The target is the ferredoxin subunit of a non-heme iron oxygenase from Alphaproteobacteria.

Target sequence: MQNNEWVNFCALDDIPEEGMHHIEMGEKWIVVYRLDDAVYATDNICPHAFALLSDGWLEDGVIECPLHGALFDVKNGAVLRGPADCAIRTYPVKIEQGRVFVDMAVQSA

Starting minibinder sequence: PMVADRLLVQIEEVAGEVEAMRGKLSPEELFFATIFVENARTMAERVYNSETAPDRNEHRIAKLTELIERTIREIREILAAN

Modelled complex:
Amino acid sequence: MQNNEWVNFCALDDIPEEGMHHIEMGEKWIVVYRLDDAVYATDNICPHAFALLSDGWLEDGVIECPLHGALFDVKNGAVLRGPADCAIRTYPVKIEQGRVFVDMAVQSA
Amino acid sequence: PMVADRLLVQIEEVAGEVEAMRGKLSPEELFFATIFVENARTMAERVYNSETAPDRNEHRIAKLTELIERTIREIREILAAN
């Protein structure tokens, strides 16, 4: 598979300020977050348990999983509070002509 | 009565429905139904904790309630497919 797989994910205006937008593309569950003039993307499934991060709470660039309350930094995927013990995967994002593109390519290891 | 108590009644009702259907569910269906029941129980505990906290958060209670009710519907959809 190609190492780049840019997908036209949504319009920038589809993402509320300080909000989220998610899409399920086959086996890939992705959420994007809008923070000021930037957009970030991560897996939408909490790495600790089968729960959706888009169902949780976003505040100041921190996403809280609704199931056990794990906290992650949406910019880099780092765990800020357990019980999760591994980072969530992030994806490259670019914004072109008012559209948000996400590179959904995944490295094999 | 506590919101969490009402939700737990609903959760245990659907858990009983899953158990009654155990022999009719595929391994994958049973796996997801079981996980969804446990997720609903866990979120109900968070509802209870929010209801009893000194700084009661009605927004969190409402959001978790909605998620639990959606989870119950998803479990029943798995069961209805059989």

Every structure and outcome described here was predicted by computation, and none was measured experimentally.

## Design 1: position 28

The starting binder served as the template, the best design so far on which mutations were made. Glutamate 28, in its second helix, had no lasting contact with the target and was changed to glycine.

Predicted binding was essentially unchanged, and the template stayed. Gly28 made no contact either, while the binder's Phe32 lost its packing against target Phe50, a first suggestion that this contact was dispensable.

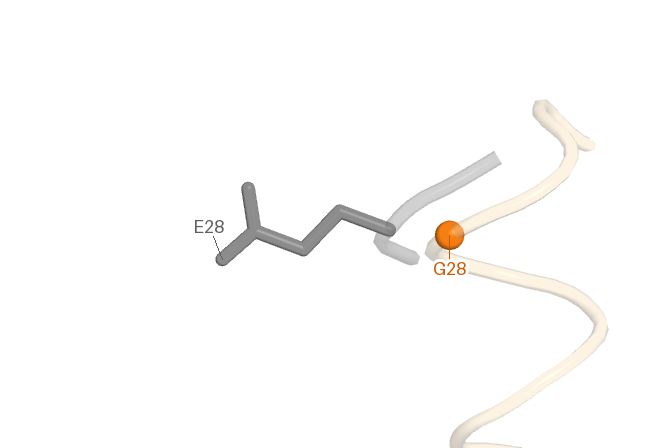
Glutamate 28 to glycine, with no target residue near enough to draw; close-ups show the old side chain in gray, the new in orange and target residues in blue. The close-ups each come from a single predicted structure, whose polar contacts are dashed; some don't hold up in repeat predictions, and the text doesn't count them.

## Design 2: positions 42, 60 and 70

The mutations were threonine 42 to serine, arginine 60 to phenylalanine and arginine 70 to lysine. Thr42, in helix 2, had packed against target Leu67 and His68. In helix 3, Arg60 had lain on target Trp57 and formed a salt bridge with target Glu64, while Arg70 had paired with target Asp55.

Computed binding fell sharply, and the mutations were dropped. The binder could no longer be placed reliably on the target. Phenylalanine cannot form a salt bridge, serine offers less packing surface and lysine has a shorter reach, so any of the three could have contributed.

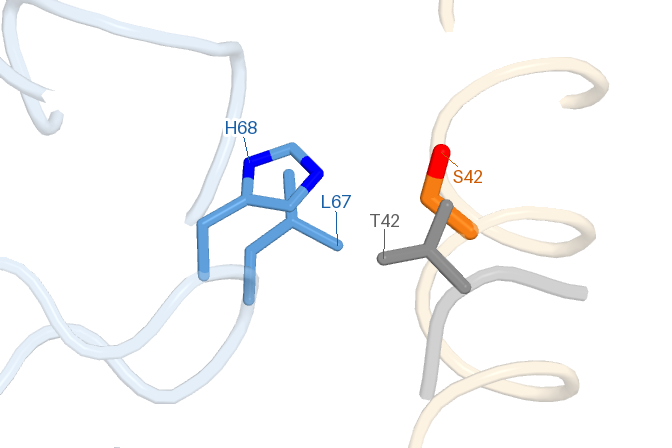
Threonine 42 to serine, with target Leu67 and His68.

## Design 3: positions 41 and 50

Two helix 2 residues with no persistent target contacts were mutated, arginine 41 to phenylalanine and serine 50 to tyrosine.

Predicted binding improved, and this design became the template. Phe41 remained out of contact, Tyr50 just grazed target Glu64, and the binder's Arg46 gained packing against target Pro66. The aromatic rings may have helped indirectly by settling helix 2, but the contacts explained little, and neither mutation could be credited alone.

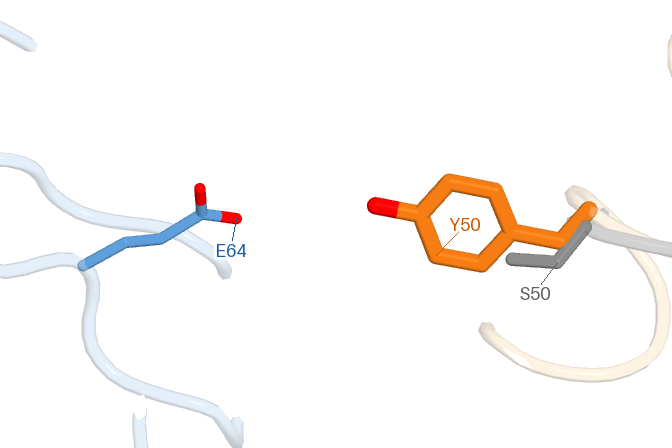
Serine 50 to tyrosine, with target Glu64.

## Design 4: positions 32, 59 and 67

This design combined phenylalanine 32 to isoleucine, histidine 59 to alanine and leucine 67 to isoleucine. Phe32 had rested on target Phe50. In helix 3, His59 had no regular partner, and the binder's Leu67 had packed against target Asp55 and Pro66.

The modelled interaction was about as strong as before, so the template was kept. Ile32 lost touch with target Phe50, Ala59 made no contact, and Ile67 preserved both of leucine's contacts. Isoleucine matches leucine in size and hydrophobicity, which probably let it fill the same space.

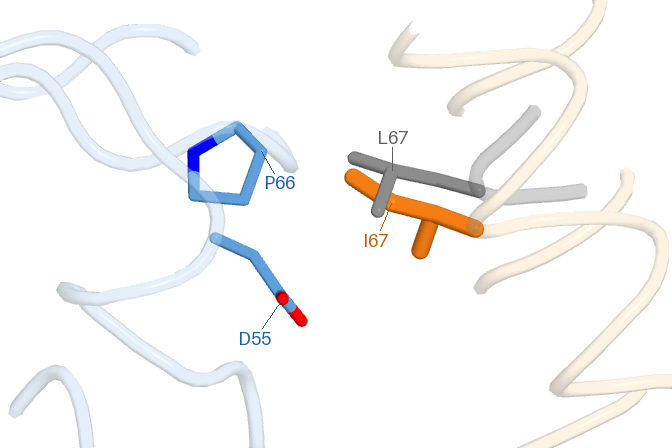
Leucine 67 to isoleucine in the binder, with target Asp55 and Pro66.

## Design 5: positions 35, 36 and 70

The mutations were isoleucine 35 to glutamate, phenylalanine 36 to leucine and arginine 70 to tyrosine. On helix 2, Ile35 had brushed target Phe50 and Phe36 had packed against it. Arg70 had formed a salt bridge with target Asp55.

The calculation disfavored this design, and it was set aside. None of the new residues held a contact with the target. The likely cost was some combination of less nonpolar surface against target Phe50 and the loss of a positive charge beside target Asp55.

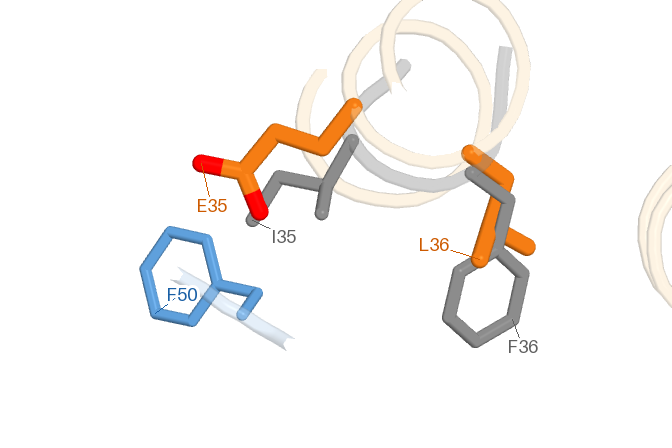
Phenylalanine 36 to leucine and isoleucine 35 to glutamate, with target Phe50.

## Design 6: positions 32 and 67

Phenylalanine 32 to valine was paired with leucine 67 to arginine. The old residues had packed against target Phe50 and against target Asp55 and Pro66, respectively.

Predicted binding was greatly reduced, with no dependable binding arrangement, and the template stood. Arginine might seem a natural partner for Asp55, but it put a long, charged side chain where a compact one had met a proline ring. Since Design 4 had tolerated an aliphatic residue at position 32, Arg67 was the likelier cause, though it was not tested alone.

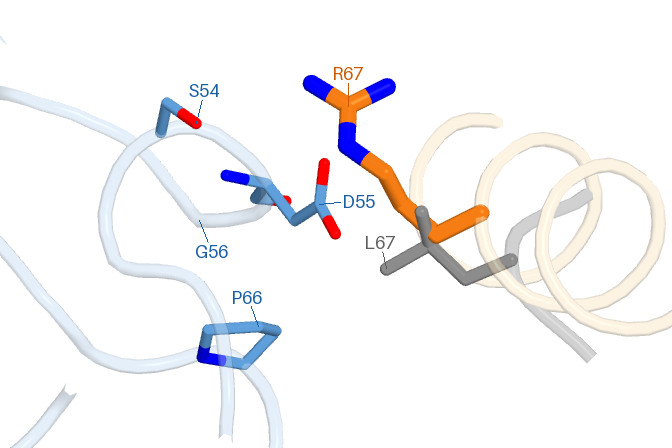
Leucine 67 to arginine in the binder, with target Ser54, Asp55, Gly56 and Pro66.

## Design 7: positions 36, 42 and 50

Helix 2 received phenylalanine 36 to proline, threonine 42 to valine and tyrosine 50 to phenylalanine. Phe36 had packed on target Phe50, Thr42 had met target Leu67 and His68, and Tyr50 had lightly touched target Glu64.

Computed binding went down, and the design was discarded. Val42, similar in shape to threonine, kept both contacts, but the new residues at 36 and 50 made none. The binder's Arg46 gained packing on target His68 and lost its hydrogen bond to the backbone of target Cys65. Proline was a plausible culprit, because it both removed an aromatic ring and tends to distort a helix.

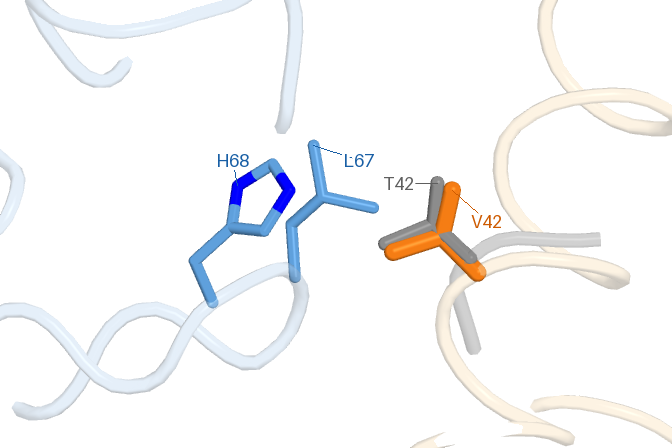
Threonine 42 to valine, with target Leu67 and His68.

## Design 8: positions 46, 63 and 67

The mutations were arginine 46 to glutamate, lysine 63 to glutamate and leucine 67 to phenylalanine. Arg46, in helix 2, had formed a salt bridge with target Glu64, hydrogen bonded to the backbone of target Cys65 and Pro66, and packed on that proline. In helix 3, Lys63 had lain against target Asp55 and Trp57, and Leu67 against target Asp55 and Pro66.

The modelled interaction became much weaker, and nothing was carried forward. The prediction offered no trustworthy placement of the binder. Two charge reversals facing acidic target residues probably caused repulsion, and the bulkier Phe67 may have added crowding.

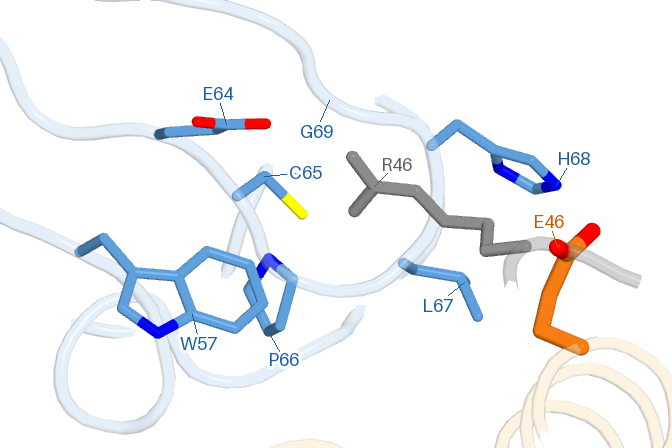
Arginine 46 to glutamate, with target Trp57 and the stretch from Glu64 to Gly69.

## Design 9: positions 32 and 70

This design carried phenylalanine 32 to tyrosine and arginine 70 to lysine. Phe32 had contacted target Phe50, and Arg70 had paired with target Asp55.

It was strongly disfavored by the calculation, leaving the template in place. Lys70 kept the salt bridge, but Tyr32 made no lasting contact. The binder's Arg46 also lost its hydrogen bond to target Cys65 and its packing on target Pro66. Two conservative mutations may thus have shifted the whole binder, although the contacts did not reveal which was responsible.

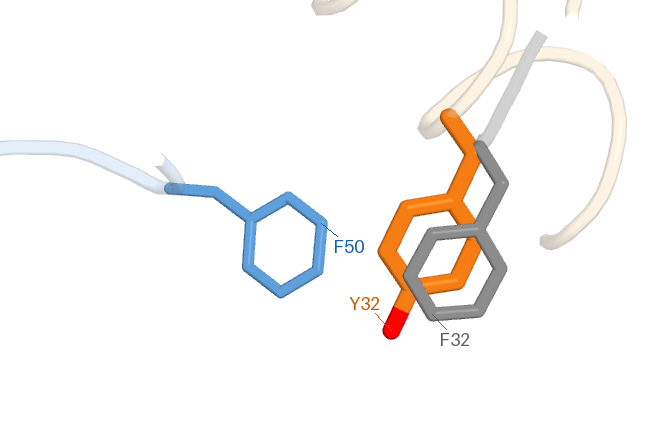
Phenylalanine 32 to tyrosine, with target Phe50.

## Design 10: positions 41, 59 and 67

The mutations were phenylalanine 41 to tyrosine, histidine 59 to aspartate and leucine 67 to isoleucine. Only Leu67 had been in regular contact with the target, at Asp55 and Pro66.

Predicted binding was about the same, and the template was retained. Ile67 again reproduced leucine's contacts, while Tyr41 and Asp59 stayed clear of the target, which probably explained their tolerance. The binder's Arg46 lost its packing on target Pro66 without evident cost, casting doubt on that contact as the explanation for Design 3.

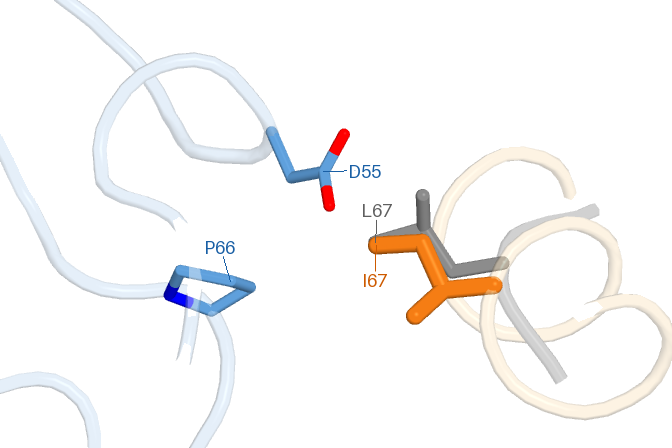
Leucine 67 to isoleucine in the binder, with target Asp55 and Pro66.

## Design 11: position 32

The only mutation was phenylalanine 32 to isoleucine, replacing a ring that had packed against target Phe50.

Computed binding held level, and the template did not change. Ile32 had no stable contact with the target. This isolated test indicated that the Phe32 contact contributed little, so its loss alone was unlikely to explain Designs 6 and 9.

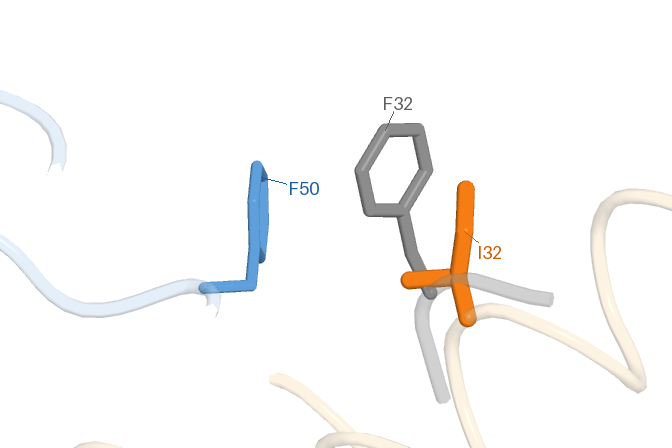
Phenylalanine 32 to isoleucine, with target Phe50.

## Design 12: positions 39 and 46

Asparagine 39 to methionine was combined with arginine 46 to asparagine. Asn39, in helix 2, had hydrogen bonded to the backbone of target Phe50 and packed on target Leu67. Arg46 had engaged target Glu64, Cys65 and Pro66.

The modelled interaction got weaker, and the design was not kept. Met39 packed on target Phe50, and Asn46 hydrogen bonded to the backbone of target Leu67, but the original contacts were gone. Short, neutral asparagine probably could not replace a guanidinium group that served a carboxylate and backbone oxygens at once, though Met39 may have shared the blame.

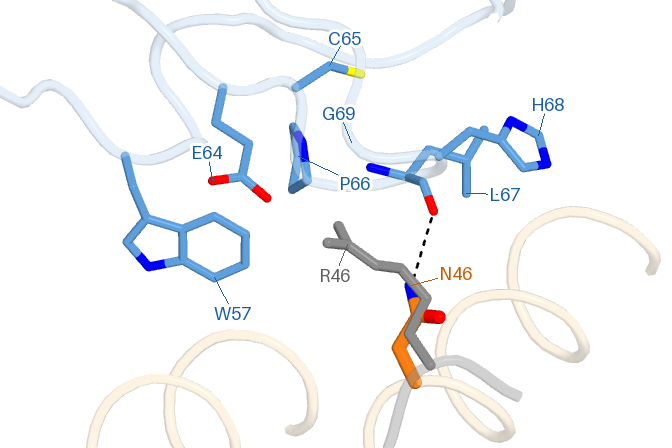
Arginine 46 to asparagine, with target Trp57 and the stretch from Glu64 to Gly69.

## Design 13: positions 36 and 67

The mutations were phenylalanine 36 to glutamate and leucine 67 to phenylalanine. Phe36 had packed against target Phe50, and the binder's Leu67 against target Asp55 and Pro66.

Computed binding dropped steeply, and both were abandoned. The position of the binder became uncertain. Glutamate is a poor partner for a nonpolar ring, and phenylalanine may have been too large for a site that accepted leucine and isoleucine. Their effects could not be separated.

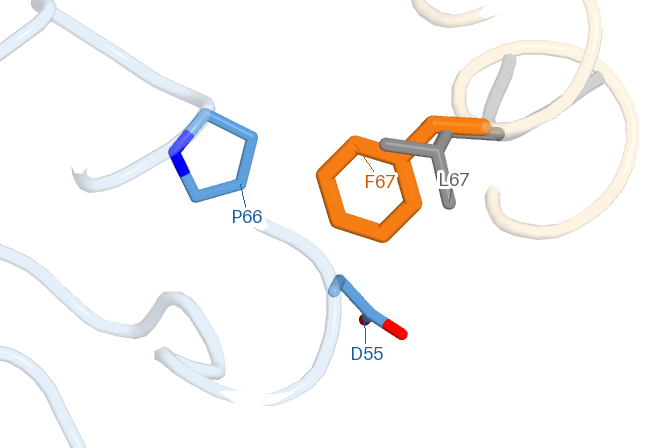
Leucine 67 to phenylalanine in the binder, with target Asp55 and Pro66.

## Design 14: position 43

A single mutation in helix 2, methionine 43 to tyrosine, replaced a residue that had packed against target Leu67.

The calculation favored this design, which became the template. Tyr43 packed on both Pro66 and Leu67 of the target, while the binder's Thr42 lost contact with target His68. The gain belonged to tyrosine alone, probably because its broad ring covered more of this nonpolar loop. Aromatic rings often pack well against proline.

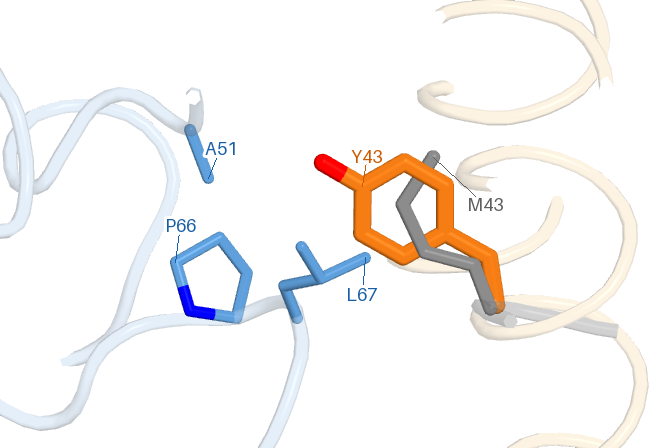
Methionine 43 to tyrosine, with target Ala51, Pro66 and Leu67.

## Design 15: positions 46 and 64

This design carried arginine 46 to methionine and leucine 64 to methionine. Arg46 had made its salt bridge and backbone hydrogen bonds along target Glu64 to Pro66, and Leu64, in helix 3, had packed on target Trp57.

Predicted binding was reduced by a large margin, so the template remained. Met46 only skimmed target Pro66 and Leu67, while Met64 grazed target Pro66 and did not pack on Trp57. Methionine has much of arginine's length but neither its charge nor its hydrogen bond donors, which suggested that position 46 needed more than reach. The lost tryptophan contact may also have mattered.

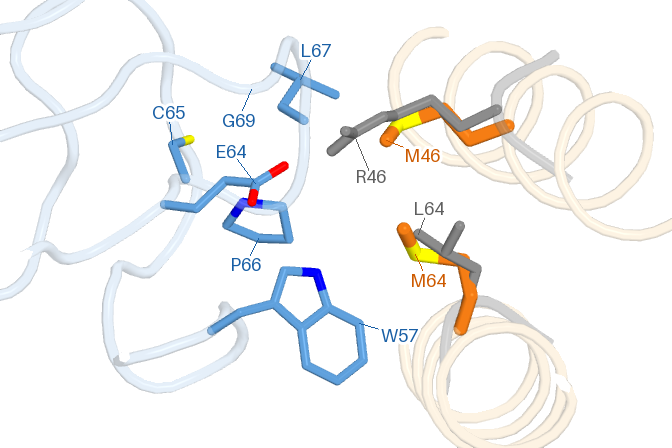
Arginine 46 to methionine and leucine 64 to methionine, with target Trp57, Glu64, Cys65, Pro66, Leu67 and Gly69.

## Design 16: positions 31, 32 and 67

The mutations were phenylalanine 31 to tyrosine, phenylalanine 32 to tryptophan and leucine 67 to isoleucine. Phe31, in helix 2, had no consistent target contact. Phe32 had packed on target Phe50, and Leu67 on target Asp55 and Pro66.

Computed binding went up, and all three passed into the new template. Tyr31 made no contact, Trp32 and Ile67 kept those of their predecessors, and the binder's Lys63 gained a salt bridge with target Asp55. The larger tryptophan ring or the new ion pair could have helped. Ile67 had appeared in two designs without a gain, but no mutation here was isolated.

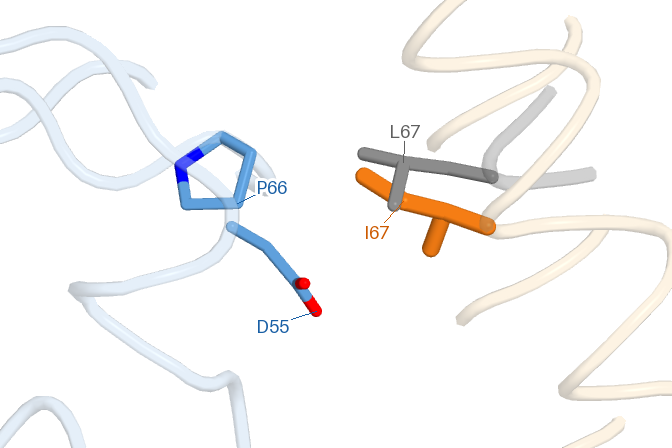
Leucine 67 to isoleucine in the binder, with target Asp55 and Pro66.

## Design 17: position 39

The mutation was asparagine 39 to glutamate. Asn39 had hydrogen bonded to the backbone of target Phe50 and packed against target Leu67.

Predicted binding showed no real change, and the template was kept. Glu39 retained the packing but lost the hydrogen bond. That bond therefore seemed dispensable, which pointed toward position 46 as the main problem in Design 12.

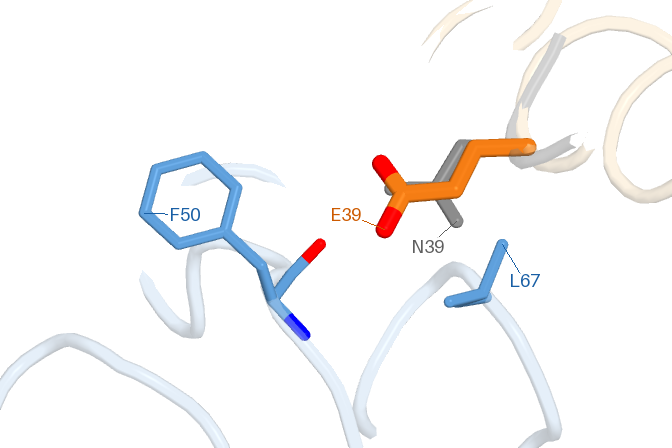
Asparagine 39 to glutamate, with target Phe50 and Leu67.

## The final design

Design 16 was the best overall, with a confidently modelled interface and predicted binding far better than at the start. It differed from the starting binder by Tyr31, Trp32, Phe41, Tyr43, Tyr50 and Ile67.

Final sequence: PMVADRLLVQIEEVAGEVEAMRGKLSPEELYWATIFVENAFTYAERVYNYETAPDRNEHRIAKLTEIIERTIREIREILAAN

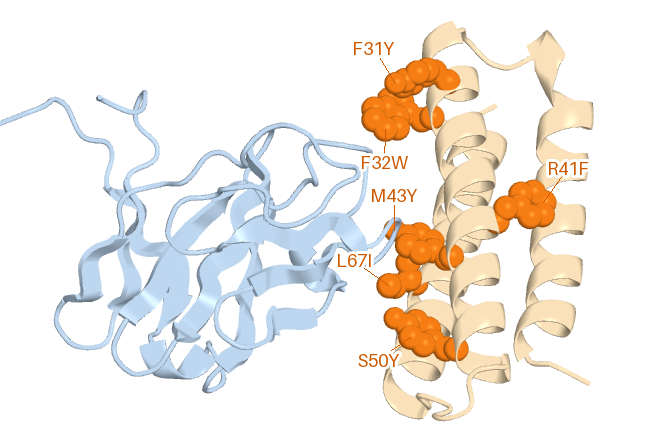
The final complex, with the target in pale blue, the binder in pale orange and side chains that differ from the start as orange spheres.

## What the target wants

The predictions favored positive charges facing the target's acidic residues, with binder Arg46 and Arg60 at Glu64, and binder Lys63 and Arg70 at Asp55. Arg46 also bonded to the target backbone, and every design that replaced it lost predicted binding. So did every design that replaced Arg70, even with lysine, although these replacements always came with other mutations.

The calculations also favored well-fitted nonpolar packing. The clearest case was binder Tyr43 against target Pro66 and Leu67, with binder Thr42 alongside. Target Phe50 was best served by phenylalanine at binder position 36, with tryptophan at 32 a possible bonus. Binder Leu64 covered target Trp57, and binder position 67 suited leucine or isoleucine. Position 39 accepted asparagine or glutamate, and positions 28 and 59 tolerated change.

On these predictions, the things to avoid were acidic residues at binder positions 46 and 63, neutral ones at 46, 60 and 70, loss of the ring at 36, and large or charged side chains at 67.